A largely greasy protein surface poses a chemical problem: a binder must shield the exposed hydrocarbon from water without stranding the polar groups scattered through it. Here the surface spans helices, loops and strands of a MarR family DNA-binding transcriptional regulator from Actinomycetes, and the binder is a 66-residue miniprotein of two helices joined by a loop. All structures and binding effects below come from computer prediction, not from experiment.

The target sequence is MTEPRFDELIHAPTRLSLVALLAPADAVEFGYLREQLGLSDSALSKQISALGAAGYVNVHKENRGRGIRRTWVVLTDAGLTAFDGHVAALNQIVARARPAGLGATADPVPAPGADGPDPPSRRPG

The starting binder is MSEEEEEEEEELEEIMEVLKRILRIWERAMKHPGFVKHPGGSEEYYRYWMRRLRRILRRIEEALEQ

Predicted complex (target, then binder):
């Protein structure tokens, strides 16, 4: 289903960590991302802007009252597809470096059940 | 032995470090109930990704130990 596609934007270590934090979540709050990634506000904002320019994330702001705003970051469907493809590309690199006995291309692994399930959609509804 | 094999080992080590970082991030996020994840169906997606990354890590670790 997901075709391997190495994505240089996602491969940068900080952006890879950011996308990984977003992938299992509906939304992640900016302050939490900042703390987990160890970034300044401006550095995180630049990373989010780069992903946003690629269409991989959306940002929305929520007023909590009294002038306090929370910023939420959401991985888009395109961003999730790109992340899936990037991980598949990494796996392909690993498979080439360690071929499964026939030079890395054609050896289908699958005994039944060995393939694993297709990825579920992030929001099934 | 060969230079090509050394470059592949370095690439595998970089990929290994990336995957370990992702897994650490996810383990922390799973334990932080207030801010990270409340999706109705994404737990299955999360388990799929954790399983997939751990499989890749084991392949790399085996390759590097040999």
């Amino acid at each position: 289903m997901t075709e391997p596609r190495f994505d240089e934007l996602i491969h940068a270590p900080t952006r890879l960590s950011l996308v990984a934090l977003l992938a299992p979540a509906d939304a992640v709050e900016f302050g939490y991302l900042r703390e987990q990634l160890g970034l300044s506000d401006s550095a995180l904002s630049k990373q989010i802007s780069a992903l946003g320019a690629a269409g991989y994330v959306n940002v929305h702001k929520e007023n909590r009252g009294r002038g306090i705003r929370r910023t939420w970051v959401v991985l888009t469907d395109a961003g999730l597809t790109a992340f899936d493809g990037h991980v598949a590309a990494l796996n392909q690199i690993v498979a080439r470096a360690r071929p499964a006995g026939l030079g890395a291309t054609a050896d289908p692994v699958p005994a039944p059940g060995a393939d694993g399930p297709d990825p579920p959609s992030r929001r099934p509804g | 032995m060969s230079e090509e094999e050394e470059e592949e080992e370095e690439e595998l080590e970089e990929i290994m470090e990336v995957l370990k970082r992702i897994l650490r991030i996810w383990e922390r996020a799973m334990k932080h109930p207030g801010f990270v994840k409340h999706p109705g169906g994404s737990e299955e997606y999360y388990r799929y990704w954790m399983r997939r990354l751990r499989r890749i890590l084991r392949r790399i670790e085996e390759a590097l130990e040999q």

Each mutant is made from the parent sequence, the best design up to that point.

The binder's I60, in helix 2, rests against the target's V94. How does I60F stack up against the parent sequence? Roughly level, by prediction, so the swap is not kept. The ring meets the same valine, and its extra bulk apparently buys nothing.

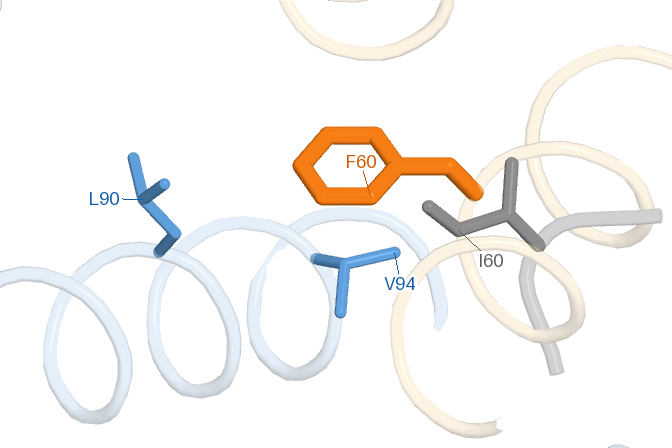
The I60F swap beside target L90 and V94, with the old side chain gray, the new one orange and target residues blue. Dashes in these pictures mark polar contacts in a single prediction; only those that persist from model to model count as bonds in the text.

The binder's I22, in helix 1, touches target L16 and A20, and its loop residue F35 touches Y32. After I22F and F35Q, how well is the binder predicted to bind? Probably less well than before. No reliable placement emerges for this mutant, so there are no contacts to explain the decline or assign it to either swap.

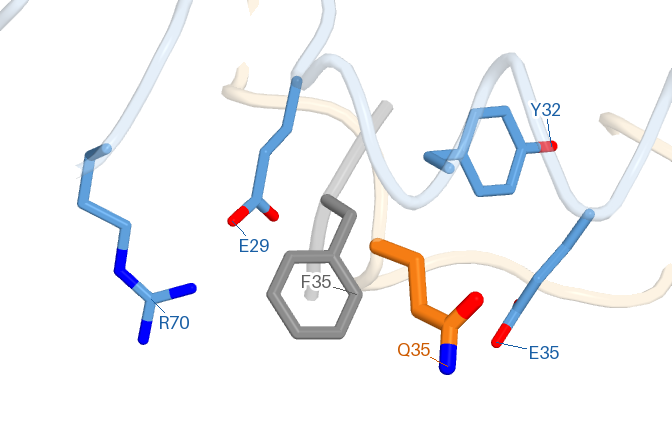
The F35Q swap with target E29, Y32, E35 and R70.

In binder helix 2, Y45 lies against target A23, L80 and P120, and Y46 against P24. Is the Y45N, Y46S mutant a weaker or stronger partner? Apparently neither, in the prediction, and the parent stays. N45 reaches the target's P24, while S46 only grazes it. Small polar residues can replace both rings, suggesting that neither is an essential anchor.

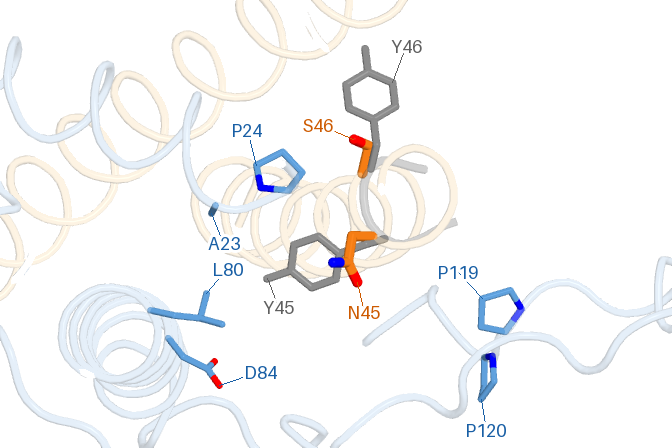
The Y45N and Y46S swaps near target A23, P24, L80 and P120.

The binder's R55, in helix 2, has no lasting contact with the target. Where does R55H stand in predicted binding? Ahead of the parent sequence, which it replaces. The histidine meets D107 in the target's proline-rich tail. Elsewhere, binder R28 gains a hydrogen bond to target Q36, and binder W49 reaches P24, so the benefit may be partly indirect.

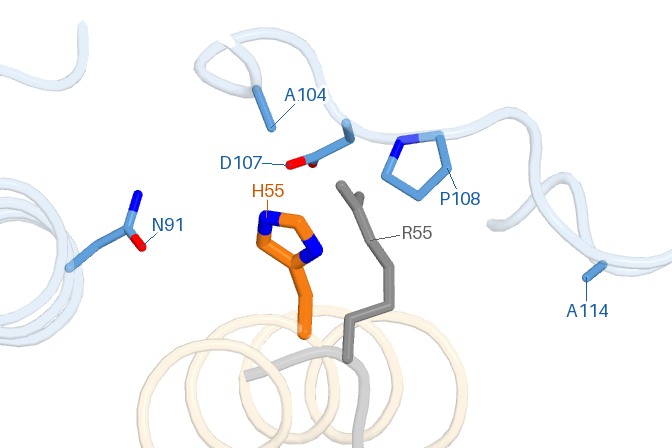
The R55H swap with target N91, A104, D107 and P108.

In binder helix 2, E44 touches target P117 and Y46 touches P24. With E44F and Y46L, what binding is expected? Probably poorer than before. L46 still meets the proline, but F44 finds no steady partner, and binder W26 loses target F83. A greasy ring with nothing to cover may be a liability, though either swap could be responsible.

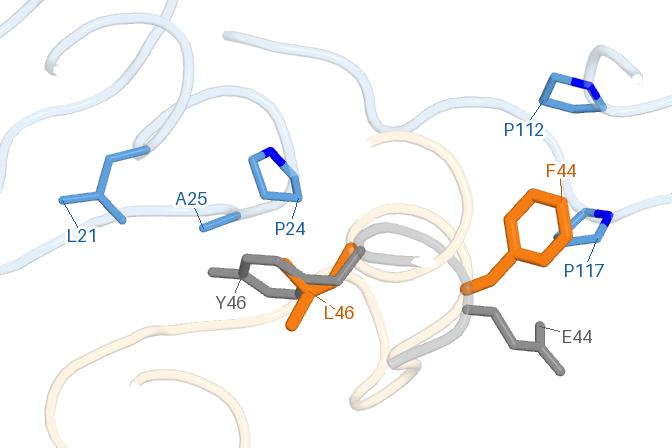
The E44F and Y46L swaps near target P24, A25 and P117.

The binder's Y46 leans on P24 in a target loop. Is Y46W alone predicted to make a weaker or stronger partner? Weaker, it appears. Tryptophan touches the same proline and gains nothing new; the contacts do not explain the loss.

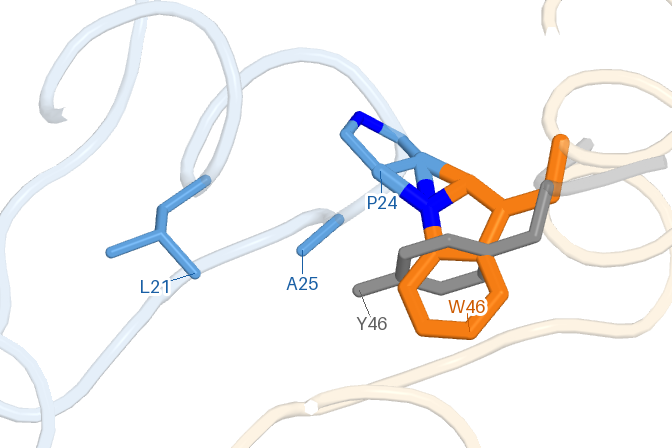
The Y46W swap with target L21, P24 and A25.

The binder's L53, in helix 2, sits against target V87. How does L53M compare with the parent sequence? Predicted binding is roughly level, and leucine stays. Methionine reaches the target's F83 instead, plausibly trading one nonpolar contact for another of similar worth.

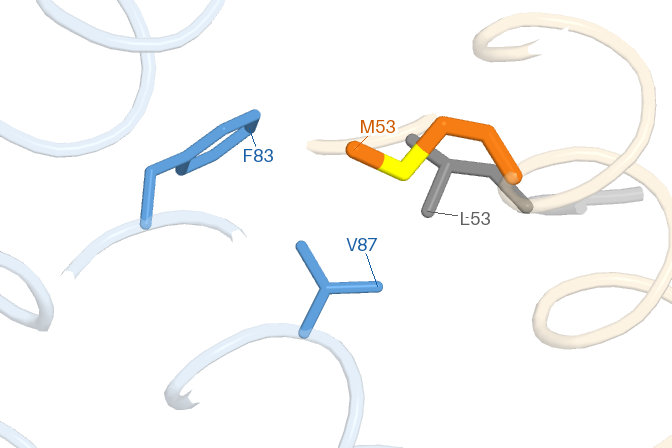
The L53M swap with target F83 and V87.

The binder's V18, in helix 1, contacts target L16, and its loop residue P39 contacts D26. After V18T and P39K, how well should it bind? Probably better than before, the prediction says, and both swaps carry forward. Threonine, shaped much like valine, keeps the L16 contact, while K39 just brushes D26. Lysine may suit the acidic neighborhood, or removing proline may free the backbone, but the two swaps cannot be separated.

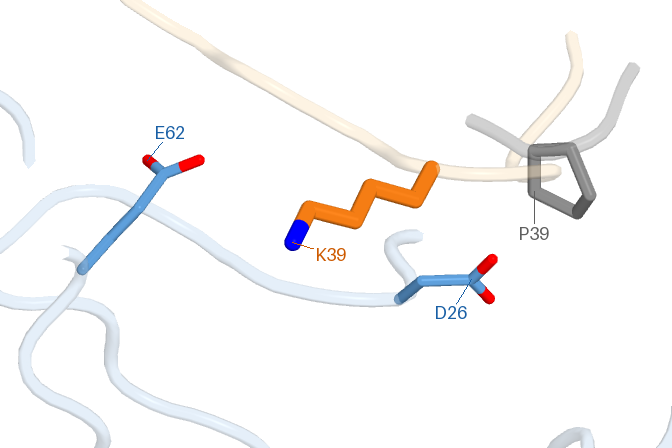
The P39K swap with target D26 and E62, the old binder laid onto the new pose.

The binder's Y45 now touches target P24 and P120. Does Y45T make a weaker or stronger partner? Apparently neither, as modelled, so tyrosine remains. Threonine retains P24. The binder's loop gains backbone hydrogen bonds from K39 to target D26 and A27 but loses packing on Y32 and W72, changes that may cancel.

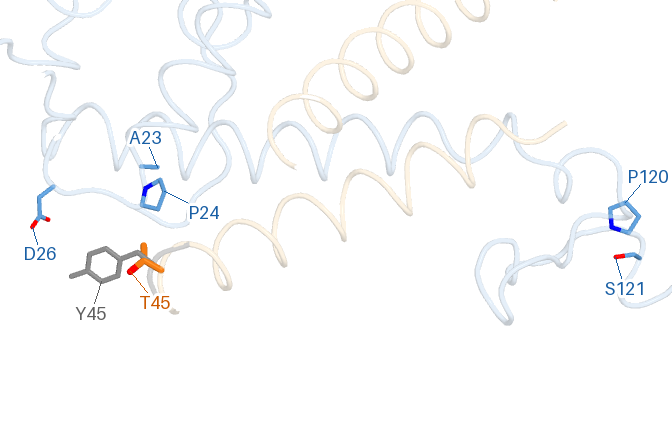
The Y45T swap near target A23, P24, D26 and P120.

The binder's loop residue K37 lies on target W72, while W49, in helix 2, covers A23, P24, L80, F83 and D84. How does the K37A, W49I mutant stack up? Behind the parent sequence in predicted binding. A37 makes a backbone hydrogen bond to target E29, but I49 keeps only F83. Losing the broad indole is a likely cost, although this pair does not isolate it.

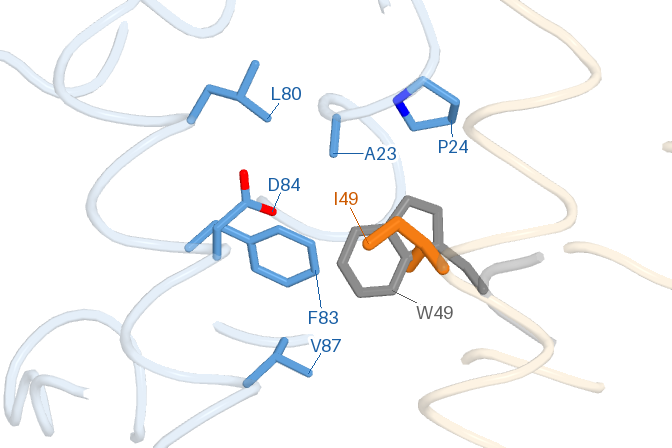
The W49I swap with target A23, P24, L80, F83, D84 and V87.

The binder's loop residue F35 rests on target Y32. After F35T, what is the predicted binding? Probably about as good as before, and the parent stands. Threonine still touches Y32 and adds a backbone hydrogen bond to target E29, so an aromatic ring seems optional here.

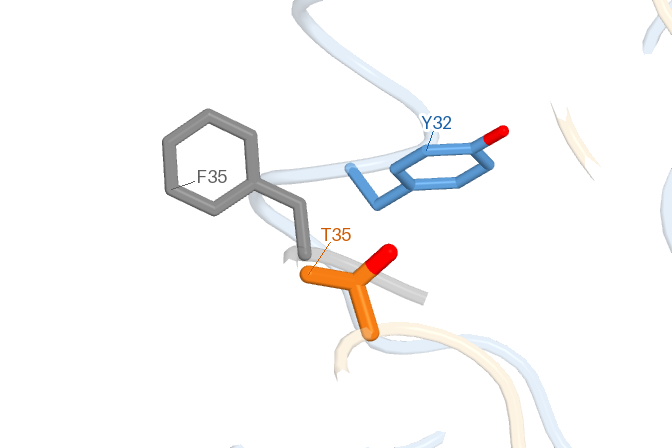
The F35T swap with target Y32.

The binder's R52, in helix 2, forms a salt bridge with target D84 and lies across V87. Is R52I a weaker or stronger partner? Much weaker, the prediction indicates. Isoleucine only skims target V87, V109 and P110, and binder W49 loses A23, P24 and L80. Arginine probably suits this spot because its long stem covers the valine while its charged tip pairs with the aspartate.

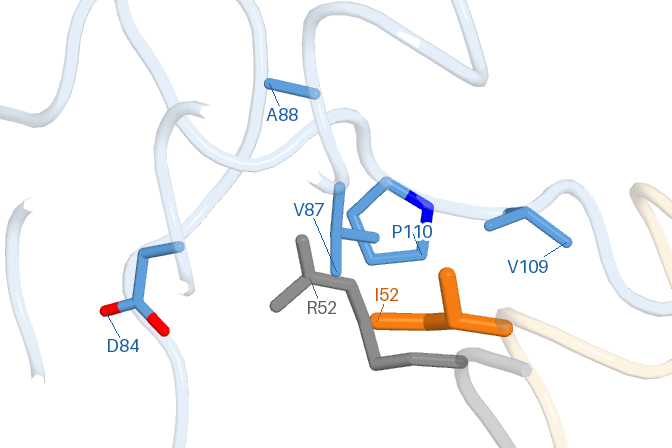
The R52I swap with target D84, V87, V109 and P110.

Binder I22 touches target L16, S17 and A20; F35 touches Y32; Y45 touches P24 and P120; and W49 spans the patch around F83. How does a mutant with I22F, F35R, Y45W and W49S compare? Far behind the parent sequence, by prediction. The binder shifts. R35 forms salt bridges with target E29 and E35, F22 loses S17, and W45 meets P24 and P112, while S49 scarcely reaches P24. Stripping away the W49 ring again looks costly, but the blame may be shared.

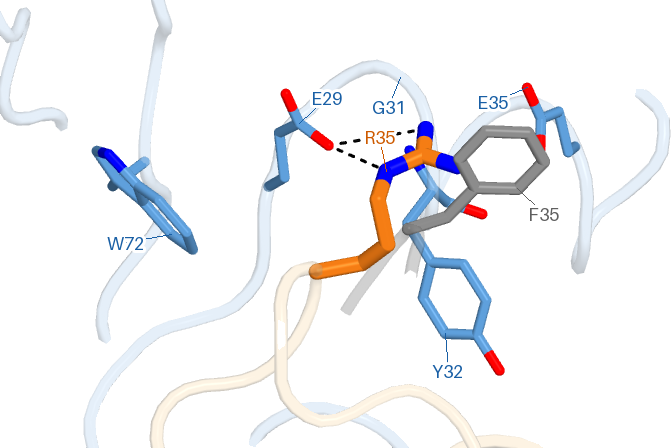
The F35R swap with target E29, Y32, E35 and W72.

The binder's R28, in helix 1, hydrogen-bonds to target Q36, and I56, in helix 2, fits against V87 and N91. After R28A and I56F, how well is it expected to bind? Probably far less well. A28 loses steady contact. F56 adds target L90 and V94, yet binder L12 and T18 lose their packing. The ring may wedge helix 1 away, or the missing hydrogen bond may matter.

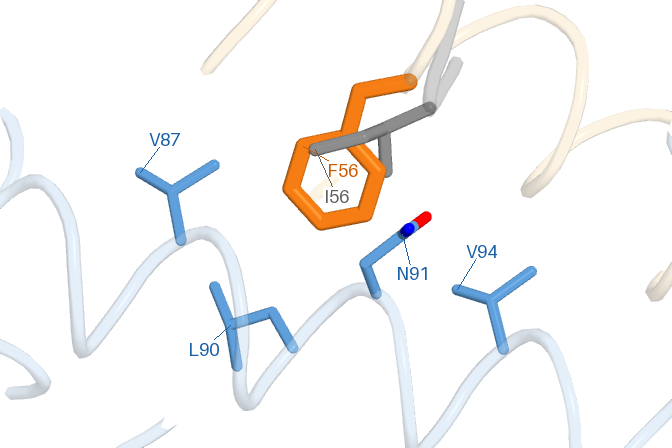
The I56F swap with target V87, L90, N91 and V94.

Binder I56 ordinarily lies against target V87 and N91. Is I56Q alone a weaker or stronger partner? Much weaker, it appears from the model. Glutamine hydrogen-bonds to N91 but gives up V87, the binder shifts, and its R52 loses the salt bridge to target D84. A compact nonpolar side chain probably holds this helix in register better than the new hydrogen bond can.

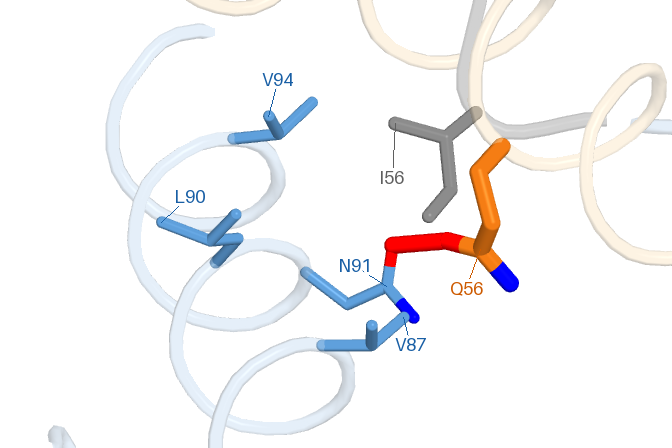
The I56Q swap with target V87, L90, N91 and V94.

Binder E11, in helix 1, grazes target I93; Y46 touches P24; I56 touches V87 and N91; and I60 touches V94. Where do E11M, Y46V, I56T and I60L together leave predicted binding? Far behind the parent sequence. M11 settles on I93, V46 and L60 keep their partners, and T56 hydrogen-bonds to N91 and reaches V94 but loses V87. The binder shifts and sheds loop contacts. This echoes I56Q without proving that position 56 is the cause.

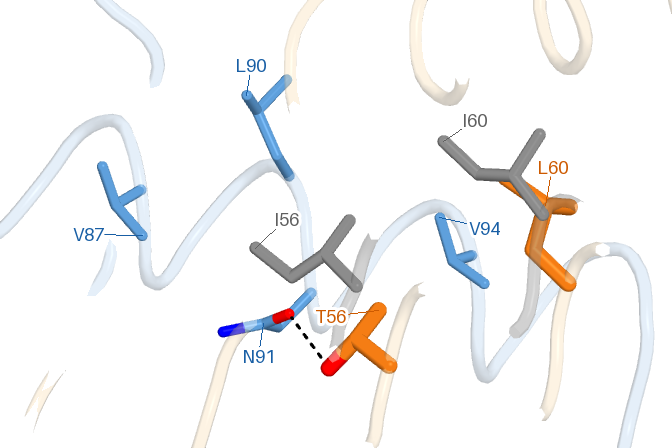
The I56T and I60L swaps with target V87, L90, N91 and V94.

The binder's I25, in helix 1, contacts target L21 and Q36. After I25L, how well is it predicted to bind? Probably better than before, and this mutant becomes the parent sequence. The partners are unchanged, so the contacts offer no explanation. Leucine's branching may fit more snugly, or its greater preference for helices may help.

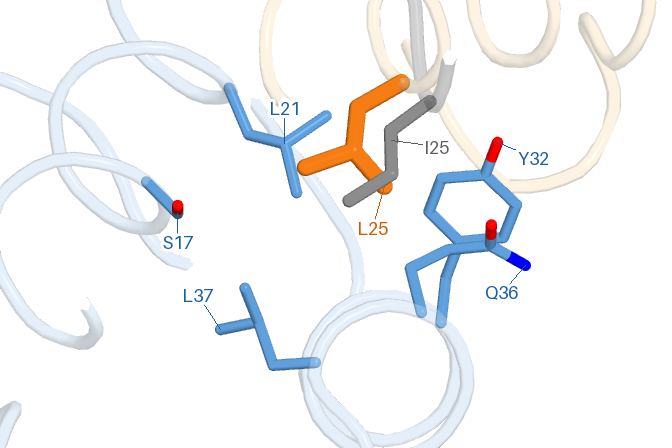
The I25L swap with target S17, L21, Q36 and L37.

In binder helix 1, L12 touches target V94 and A97, L19 grazes L90, and L25 touches L21 and Q36; loop residue H38 touches A25. Do L12I, L19F, L25M and H38Y make a weaker or stronger partner? Weaker, according to the prediction. The binder shifts: I12 adds target R98 and F19 presses on L90, but M25 trades Q36 for S17, and Y38 leaves A25 to brush D26. The losses may outweigh the gains, with no single swap identifiable as the cause.

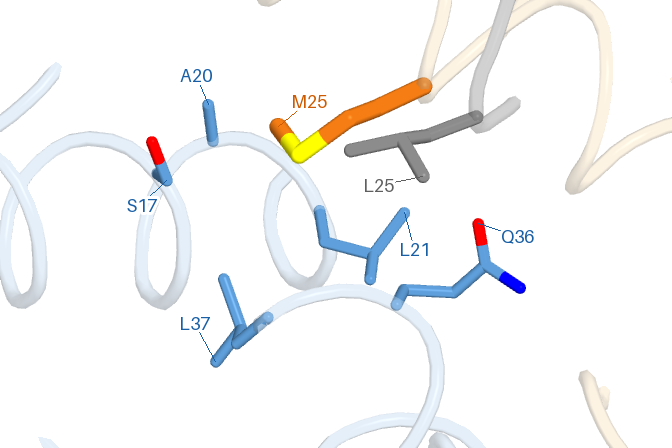
The L25M swap with target S17, A20, L21 and Q36.

Binder W26, in helix 1, hydrogen-bonds to the backbone of target A20 and lies against A20, P24 and F83. In the binder's loop, V36 touches target V28 and Y32, and G41 has no steady partner; A63, in helix 2, grazes A97. How does the W26L, V36P, G41F, A63V mutant stack up? Ahead in predicted binding, and all four swaps are kept. In a shifted pose, L26 meets target L21 and P24, P36 meets R70, F41 covers P24 and A25, and V63 reaches A97 and R98. Binder F35 moves from Y32 to R70 and W72. A better-seated loop is a plausible reason, though no swap earns the credit alone.

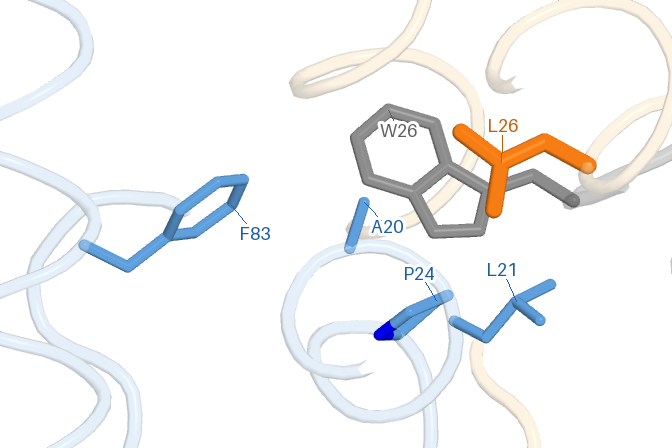
The W26L swap with target A20, L21, P24 and F83.

This mutant is the best overall, with a confidently modelled interface and predicted binding far better than the start. It carries V18T, I25L, W26L, V36P, P39K, G41F, R55H and A63V.

Its sequence is MSEEEEEEEEELEEIMETLKRILRLLERAMKHPGFPKHKGFSEEYYRYWMRRLRHILRRIEEVLEQ

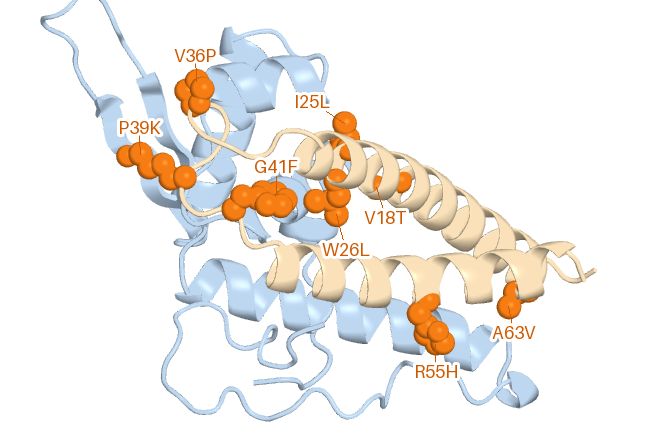
The final complex, with the target pale blue, the binder pale orange and side chains that differ from the start as orange spheres.

The predictions favor a binder whose helix 2 keeps arginine at 52 for the target's D84 and V87, and a compact nonpolar isoleucine at 56 against V87 and N91. A broad tryptophan at 49, covering the patch around target F83, also looks valuable, though it was only replaced alongside other swaps. On helix 1, the favored design lays modest side chains, I15, T18, I22, L25 and L26, along the target from H11 to P24, with leucine preferred over isoleucine at 25 and R28 hydrogen-bonding to target Q36. The binder's loop pairs its backbone with target P24, D26, A27 and E29, while its K39 forms a salt bridge with E62 and its F41 covers P24 and A25.

Binder positions 35, 45, 53 and 60 tolerate some variation. The predictions disfavor trading away the salt bridge at 52, putting a polar residue at 56 and enlarging 46 to tryptophan, and, less certainly, shrinking 49 or placing phenylalanine at 22 or 56.